Substitutions in an antibody Fv against a Shewanella DUF2835 protein

The target was a DUF2835 domain-containing protein from Shewanella, possibly a single domain of it: MMEFLFSLNVSYEAFLPYYQGLAEKVQVRDHQGRVLHINGKYFRPYLTPQGIHGQFKLVLNREGNFKSLNKL

The starting Fv, with heavy (H:) and light (L:) chains each numbered sequentially, was: VH: EVQLVESGGGLVQPGGSLRLSCAASGFTFSSYSMNWVRQAPGKGLEWVSYISRNGRYIYYADSVKGRFTISRDNAKNSLYLQMNSLRAEDTAVYYCARAQFVTLSGYPFIYFGYWGQGTLVTVSS VL: DIVMTQSPLSLPVTPGEPASISCRSSQSLVFFLGHSMLDWYLQKPGQSPQLLIYLASNRFSGVPDRFSGSGSGTDFTLKISRVEAEDVGVYYCMQLDGRITFGQGTRLEIK

Predicted starting complex, target first:
Amino acid sequence: MMEFLFSLNVSYEAFLPYYQGLAEKVQVRDHQGRVLHINGKYFRPYLTPQGIHGQFKLVLNREGNFKSLNKL
Amino acid sequence: EVQLVESGGGLVQPGGSLRLSCAASGFTFSSYSMNWVRQAPGKGLEWVSYISRNGRYIYYADSVKGRFTISRDNAKNSLYLQMNSLRAEDTAVYYCARAQFVTLSGYPFIYFGYWGQGTLVTVSS
Amino acid sequence: DIVMTQSPLSLPVTPGEPASISCRSSQSLVFFLGHSMLDWYLQKPGQSPQLLIYLASNRFSGVPDRFSGSGSGTDFTLKISRVEAEDVGVYYCMQLDGRITFGQGTRLEIK
Repeated sequence: MMEFLFSLNVSYEAFLPYYQGLAEKVQVRDHQGRVLHINGKYFRPYLTPQGIHGQFKLVLNREGNFKSLNKL
Repeated sequence: EVQLVESGGGLVQPGGSLRLSCAASGFTFSSYSMNWVRQAPGKGLEWVSYISRNGRYIYYADSVKGRFTISRDNAKNSLYLQMNSLRAEDTAVYYCARAQFVTLSGYPFIYFGYWGQGTLVTVSS
Repeated sequence: DIVMTQSPLSLPVTPGEPASISCRSSQSLVFFLGHSMLDWYLQKPGQSPQLLIYLASNRFSGVPDRFSGSGSGTDFTLKISRVEAEDVGVYYCMQLDGRITFGQGTRLEIK
């Protein structure tokens, strides 16, 4: 299991293309400085009228495949 | 009453250009992202392009990328599609459609609730 | 892109009889918590498309309860329990799990 902790703060407007599947990958930097390209669809549950704001934990399996994304 | 009215369609030769317009009324145009969707004669629907409400985020279907340019003028409540290097396969009725973000049954989703009447573009020798 | 395949492409129906339309995606349309990003639209003759079903199984506001959607993953079905004359038109499934794509359409006609 690989874990990545990061912040994401994006406006509603900035995220709509990812919600619609028009843009695929969200680029974030985790707290250790690693750059991640995360499929934007995994953030869909966290969209509000104010956008997406918070701290997140991404979990990948040992092969690097998506397992979970949770807002902390 | 929400209204979307497309215009600018017509007959054009392959390699030509055409500019479509979509006039919006009955809602705050600048608060909504907009889309172009097309329908070839006797065929199904194909999404073409998206523009965010402030114009910052723009996306295209691969079939039109590099040839079509979406834009908007929020002061004029107008959406545009500049179509260059037209091909026969671009022949279609072009609709502008307003994307709406809502929370229904506890889940966020987007749907195209308002569409214009369409404008026909024919690309033929 | 995700390919959406509808069947049948033409569906003649006697009024009062049931109708069933199938939609298959080239990959799973799973959203969070197992829901699928699959919508159904109806385009009545001379009109623009209108939403019927969202997230595979939820009727949109004002849609009669004779319309129902089911399925998940790659296989989806729209059912009309008793077809009425006003139901004539072309039905499209649409996925929103990737770049938006539509099925080729199912033309429902009264025979």

Every structure and binding outcome described here came from computation, not experiment.

The first mutant combined P to V at position H:108, in CDR-H3, with M to F at position L:37, in CDR-L1. Both original residues lay against target Y19, and the proline also had a backbone hydrogen bond with it. Bearing these substitutions, the binder was predicted to bind far less strongly, and the starting design remained the parent sequence. No reliable pose emerged. Losing the rigid proline may have loosened the loop, though the two effects could not be separated.

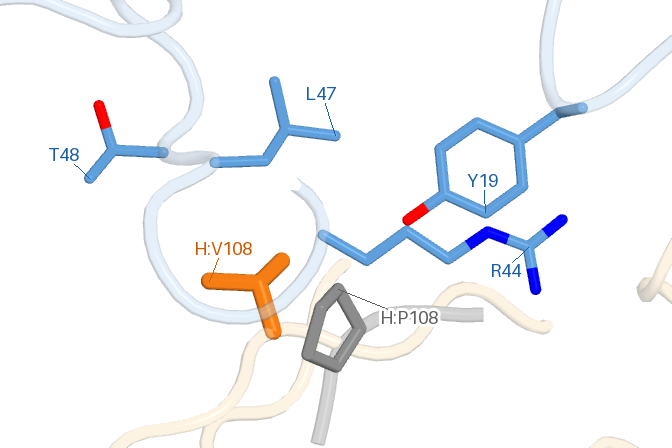
P to V at position H:108 beside target Y19, R44, L47 and T48, with the old side chain gray, the new one orange and target residues blue. The close-ups each come from a single predicted structure, whose polar contacts are dashed; the text goes by what most predictions agree on, which may be fewer bonds.

The second mutant paired Y to D at position H:59, in CDR-H2, with F to Q at position H:109, in CDR-H3. The tyrosine had covered target P17, L22 and A23, while the phenylalanine only grazed target Y19. Versus the parent sequence, predicted binding was far worse, and the pair was dropped. The mutant could not be placed with confidence, plausibly because a short, charged aspartate was a poor partner for a nonpolar patch.

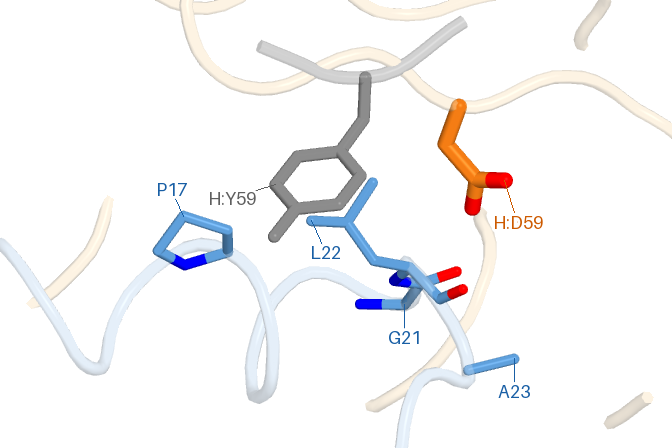
Y to D at position H:59, with target P17, G21, L22 and A23.

Y to D at position H:59 was then combined with Y to F at position H:50, another CDR-H2 tyrosine resting on target P17 and L22. With these substitutions, the modelled binder appeared to bind far less tightly, and neither was kept. Its pose was uncertain. The aspartate shared with the previous mutant was the likelier cause, leaving the value of the H:Y50 hydroxyl unknown.

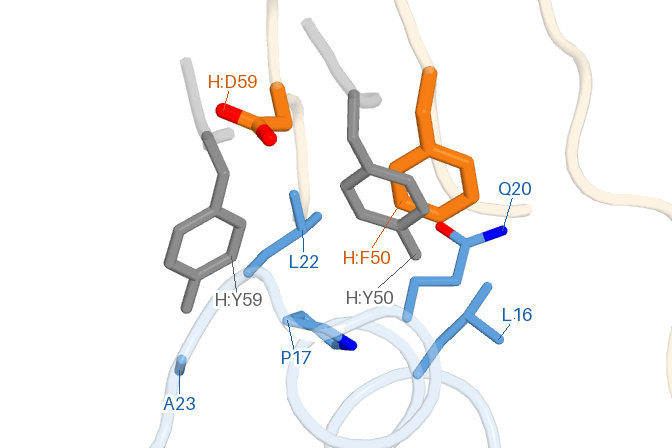
Y to F at position H:50 and Y to D at position H:59, with target L16, P17, Q20, L22 and A23.

Next came S to K at position H:52 and F to L at position H:109, where the original residues had only brushed target E13 and Y19, respectively. This mutant's computed affinity seemed far lower than that of the parent sequence, which stayed in place. There was no dependable pose to explain the loss. Lysine could in principle have paired with the glutamate, but may have been too long for the space.

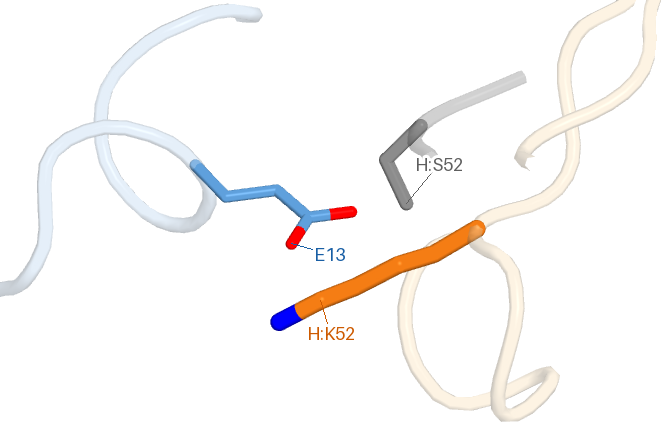
S to K at position H:52, with target E13.

The fifth mutant concerned S to D at position H:33, in CDR-H1, and F to L at position H:101, in CDR-H3. The serine had no consistent partner, and the phenylalanine leaned on target L16. The pair hurt predicted binding and was set aside. No clear binding mode was found. Leucine may have covered less nonpolar surface, or the new charge may have been unwelcome near target E13.

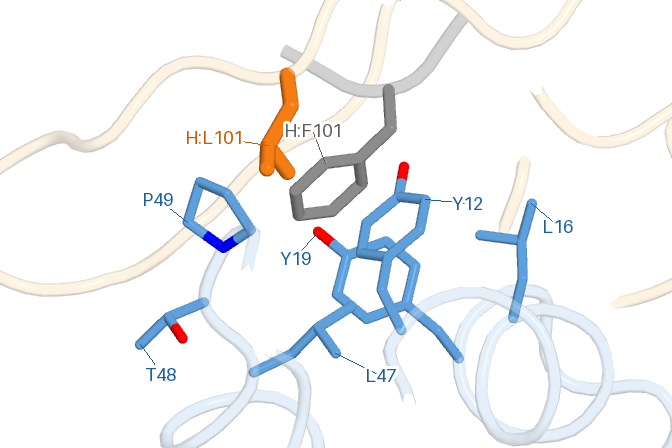
F to L at position H:101, with target Y12, L16, Y19, L47, T48 and P49.

N to S at position H:35 was tried with F to W at position L:31. The asparagine had made no lasting contact, whereas the phenylalanine sat against target Y19 and R44. The computed effect was strongly unfavorable for binding, and both were discarded. Without a trustworthy pose, crowding by the larger indole and lost support for the heavy-chain loops both remained possible.

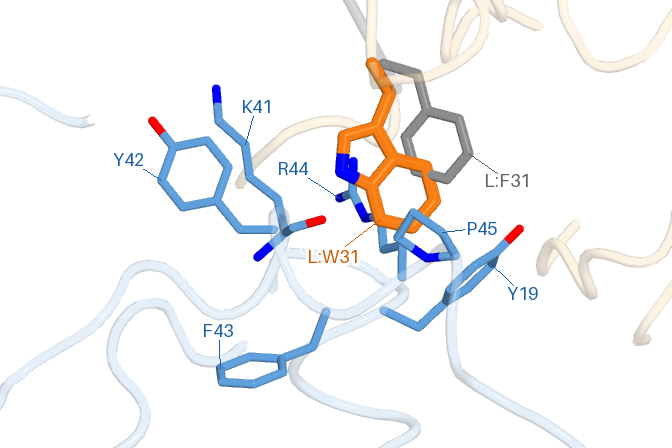
F to W at position L:31, overlaid on the parent pose near target Y19, K41, Y42, R44 and P45.

The seventh mutant joined Y to G at position H:57 with M to F at position L:37. The CDR-H2 tyrosine had touched target E13 and A14, and the methionine target Y19. Bearing both substitutions, the binder was predicted to bind more strongly, and it became the parent sequence.

H:G57 had no regular contact, and L:F37 lay against target R44, whose flat guanidinium group may have suited an aromatic neighbor. Elsewhere, H:N35 gained a hydrogen bond to target Q20, and H:F101 left target L16 for T48 and P49. H:P108 lost its packing against target Y19, as did H:I110 against target Q20. The gain may therefore have reflected a broader resettling, and neither substitution could take sole credit. That L:F37 was tolerated here pointed to H:V108 as the first mutant's problem.

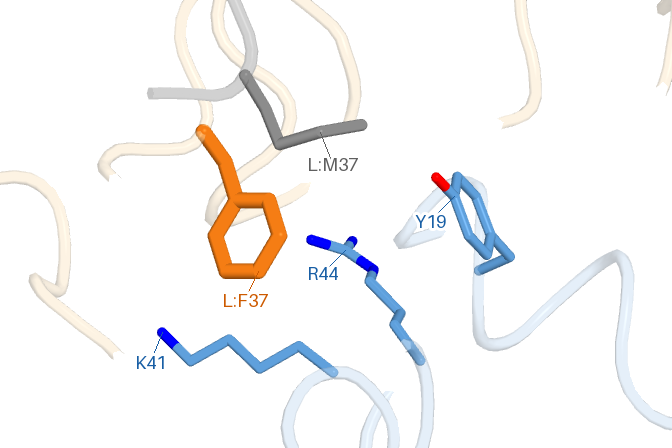
M to F at position L:37, with target Y19, K41 and R44.

On this background came Y to Q at position H:50 and F to V at position L:32. The tyrosine had spanned target P17, Q20 and L22, and the phenylalanine target Y42, P45 and F66. Versus the parent sequence, the mutant was predicted to bind far worse and was not retained. Its placement was unresolved. Removing rings from two separate patches probably cost packing, in unknown proportions.

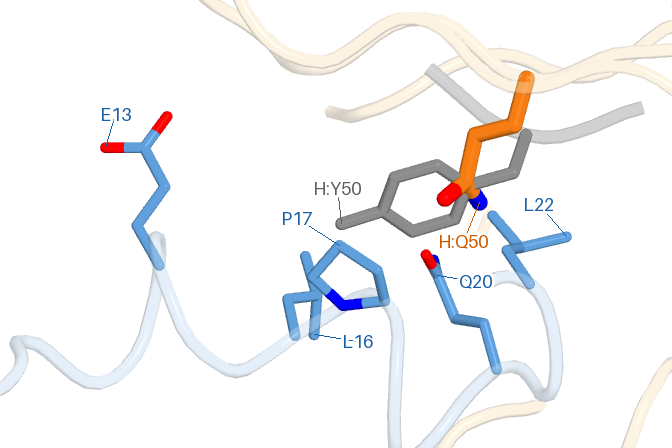
Y to Q at position H:50, with target E13, L16, P17, Q20 and L22.

The ninth mutant carried S to F at position H:33 and Y to F at position H:107. The serine had just reached target E13 and L16, and the CDR-H3 tyrosine rested on target P45. With this pair, the modelled binder appeared to hold the target far less tightly, so the parent sequence stood. No credible pose resulted. A ring replacing serine may have crowded the target helix, although the lost hydroxyl at H:107 could also have mattered.

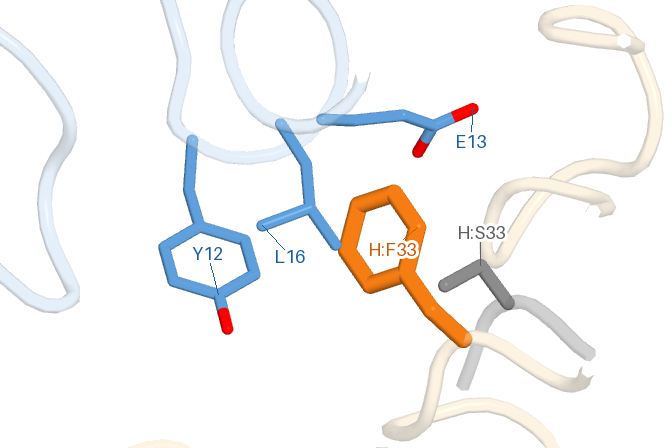
S to F at position H:33, with target Y12, E13 and L16.

Y to G at position H:50 was paired with F to W at position H:109, removing the side chain that met target P17, Q20 and L22 and enlarging one that skimmed target Y19. Computed affinity seemed far lower than for the parent sequence, and neither change was carried forward. The new contacts could not be established. Glycine probably left a cavity, and tryptophan may have disturbed CDR-H3.

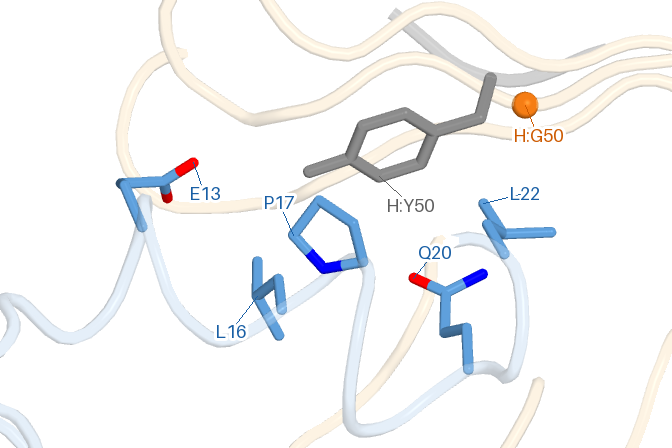
Y to G at position H:50, overlaid on the parent pose with target E13, L16, P17, Q20 and L22.

The next case was Y to G at position H:59 with Y to H at position H:107. The former tyrosine had lain over target P17 and L22, the latter over target P45. The combination badly hurt predicted binding and was dropped. It gave no reliable complex, but each substitution plausibly weakened the packing of an aromatic ring against a target proline.

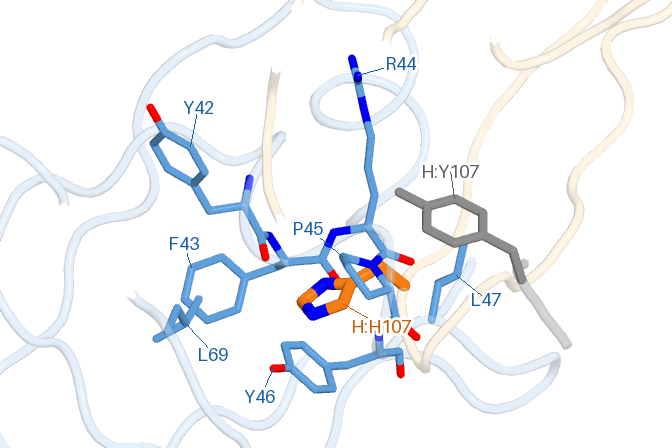
Y to H at position H:107, overlaid on the parent pose near target Y42, R44, P45, Y46 and L47.

The twelfth mutant had F to L at position H:101 and F to Y at position L:37. In the parent, H:F101 nestled among target Y12, L47, T48 and P49, and L:F37 met target R44. The predicted effect on binding was strongly unfavorable, and the parent sequence was kept. The pose was indeterminate. A second loss involving H:L101 suggested that this site preferred a ring, though the leucine was never tested alone.

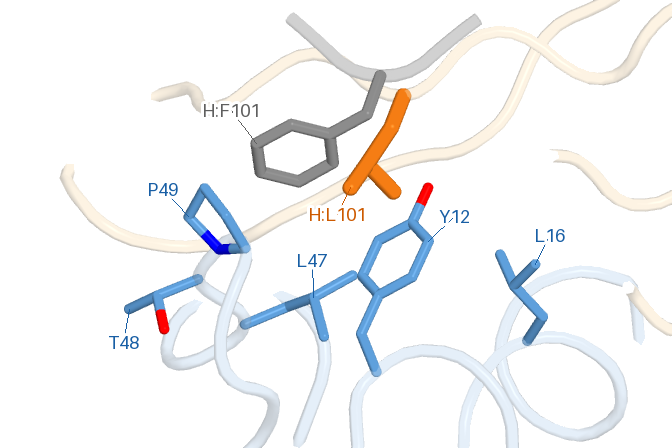
F to L at position H:101, overlaid on the parent pose with target Y12, L16, L47, T48 and P49.

Y to D at position H:50 followed, together with Y to F at position H:107. The first tyrosine had contacted target P17, Q20 and L22, and the second target P45. Bearing these substitutions, the binder was expected to bind far less strongly, and both were left behind. No convincing pose was obtained. Burying a carboxylate against proline and leucine was a likely penalty, but H:F107 had now appeared in two losses and could not be cleared.

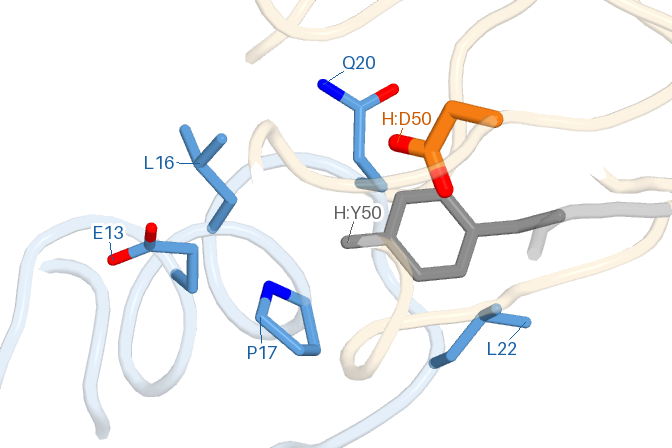
Y to D at position H:50, with target E13, L16, P17, Q20 and L22.

The fourteenth mutant altered CDR-H2 through N to S at position H:54 and G to Y at position H:57, the latter restoring the starting residue. Neither the asparagine nor the glycine had held a steady contact. Versus the parent sequence, predicted binding was better, and both substitutions were carried forward.

H:S54 formed hydrogen bonds with target E13, including through the backbone, and H:Y57 covered target E13, A14 and P17. L:F37 also reached target Y19, while H:N35 lost its hydrogen bond to target Q20. A small hydrogen-bond donor and a nearby ring may together have gripped this end of the helix better. Since improvements had accompanied both removing and restoring H:Y57, its own contribution stayed unclear.

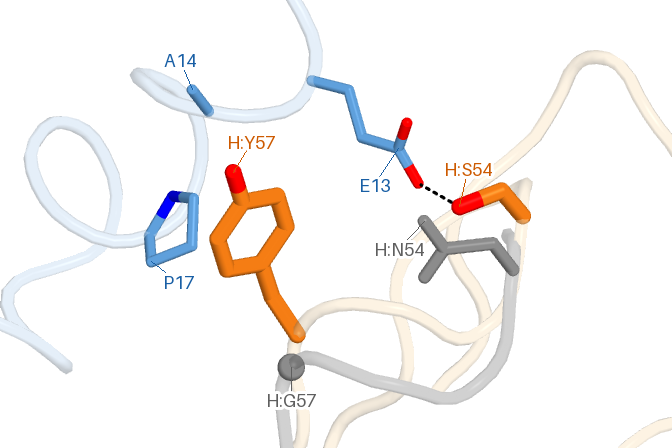
G to Y at position H:57 and N to S at position H:54, with target E13, A14 and P17.

A to L at position H:99, at the base of CDR-H3, was then combined with F to E at position L:32. The alanine had scarcely reached target Q20, and the phenylalanine lay on target P45. With these substitutions, the modelled binder appeared to bind more tightly, and it became the parent sequence. H:L99 packed against target L16 and Q20, and L:E32 against target F66. Leucine plausibly filled space that alanine had left empty. The glutamate showed no salt bridge, so its contacts offered no clear explanation, and neither change was isolated.

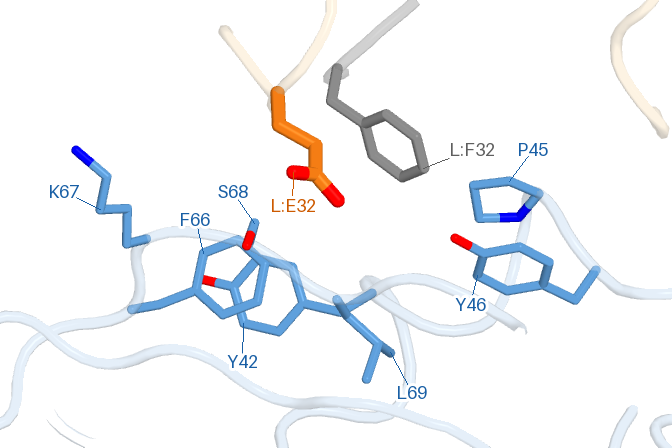
F to E at position L:32, with target Y42, P45, Y46, F66 and K67.

The sixteenth mutant combined S to A at position H:33 with D to W at position L:97, in CDR-L3. The serine had lightly touched target L16, and the aspartate formed a salt bridge with target K41. Computed affinity seemed about the same as for the parent sequence, which was retained. H:A33 still only brushed target L16, while L:W97 lay along target K41 and made a backbone hydrogen bond to target R44. H:N35 regained its hydrogen bond to target Q20, and H:L99 stopped packing against that residue. The new contacts may have roughly offset those lost.

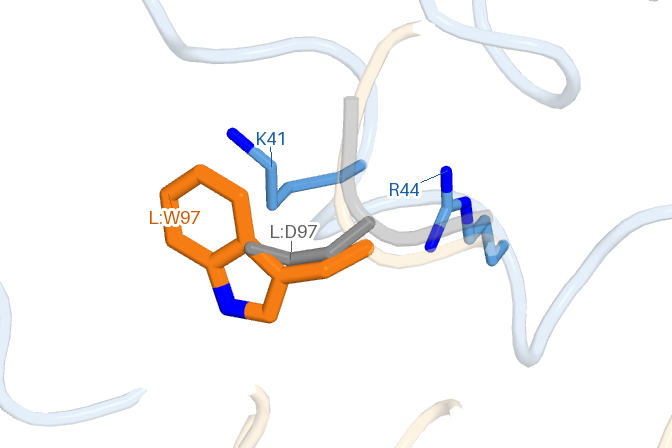
D to W at position L:97, with target K41 and R44.

The best design overall was the fifteenth mutant: VH: EVQLVESGGGLVQPGGSLRLSCAASGFTFSSYSMNWVRQAPGKGLEWVSYISRSGRYIYYADSVKGRFTISRDNAKNSLYLQMNSLRAEDTAVYYCARLQFVTLSGYPFIYFGYWGQGTLVTVSS VL: DIVMTQSPLSLPVTPGEPASISCRSSQSLVFELGHSFLDWYLQKPGQSPQLLIYLASNRFSGVPDRFSGSGSGTDFTLKISRVEAEDVGVYYCMQLDGRITFGQGTRLEIK

It differed from the start by N to S at position H:54, A to L at position H:99, F to E at position L:32 and M to F at position L:37. Its predicted binding was far better than that of the starting design, and its interface was modelled with confidence.

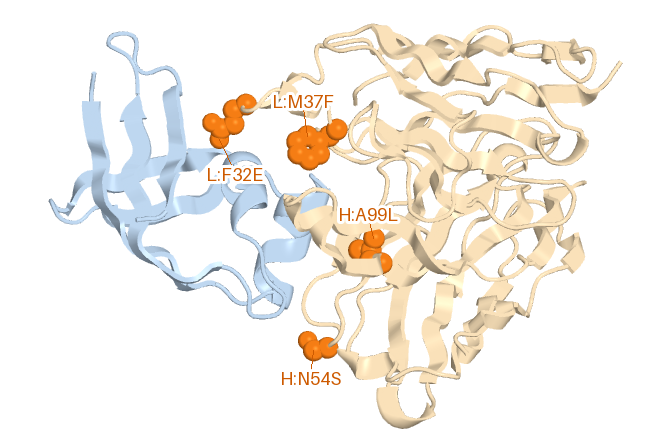
The whole final complex, with the target pale blue, the binder pale orange and side chains that differ from the start as orange spheres.

Taken together, the predictions favored aromatic and nonpolar cover for the target's exposed prolines and leucines. H:Y50 and H:Y59 covered target P17 and L22, with framework H:W47 also on the leucine. In CDR-H3, H:F101 met target Y12 and the L47 to P49 loop, H:Y107 and H:P108 met target P45, and H:P108 kept its backbone hydrogen bond to target Y19. Aliphatic H:L99, H:I110 and L:L96 filled in around target L16, Y19 and Q20.

Around that core, the predictions favored small hydrogen-bonding side chains at H:52 and H:54 for target E13, and phenylalanine at L:37 beside target R44. There appeared to be more freedom at L:32, which accepted glutamate, and at L:97, where either a salt bridge or aromatic packing served target K41.

The predictions disfavored mutants that stripped the rings from H:50, H:59 or H:101, replaced H:P108, or put bulk or charge at H:33 or H:52. Every mutant altering H:Y107 or H:F109 also fared much worse, as did the one changing H:N35 and L:F31. Because all substitutions came in pairs, these preferences for individual positions remained inferences.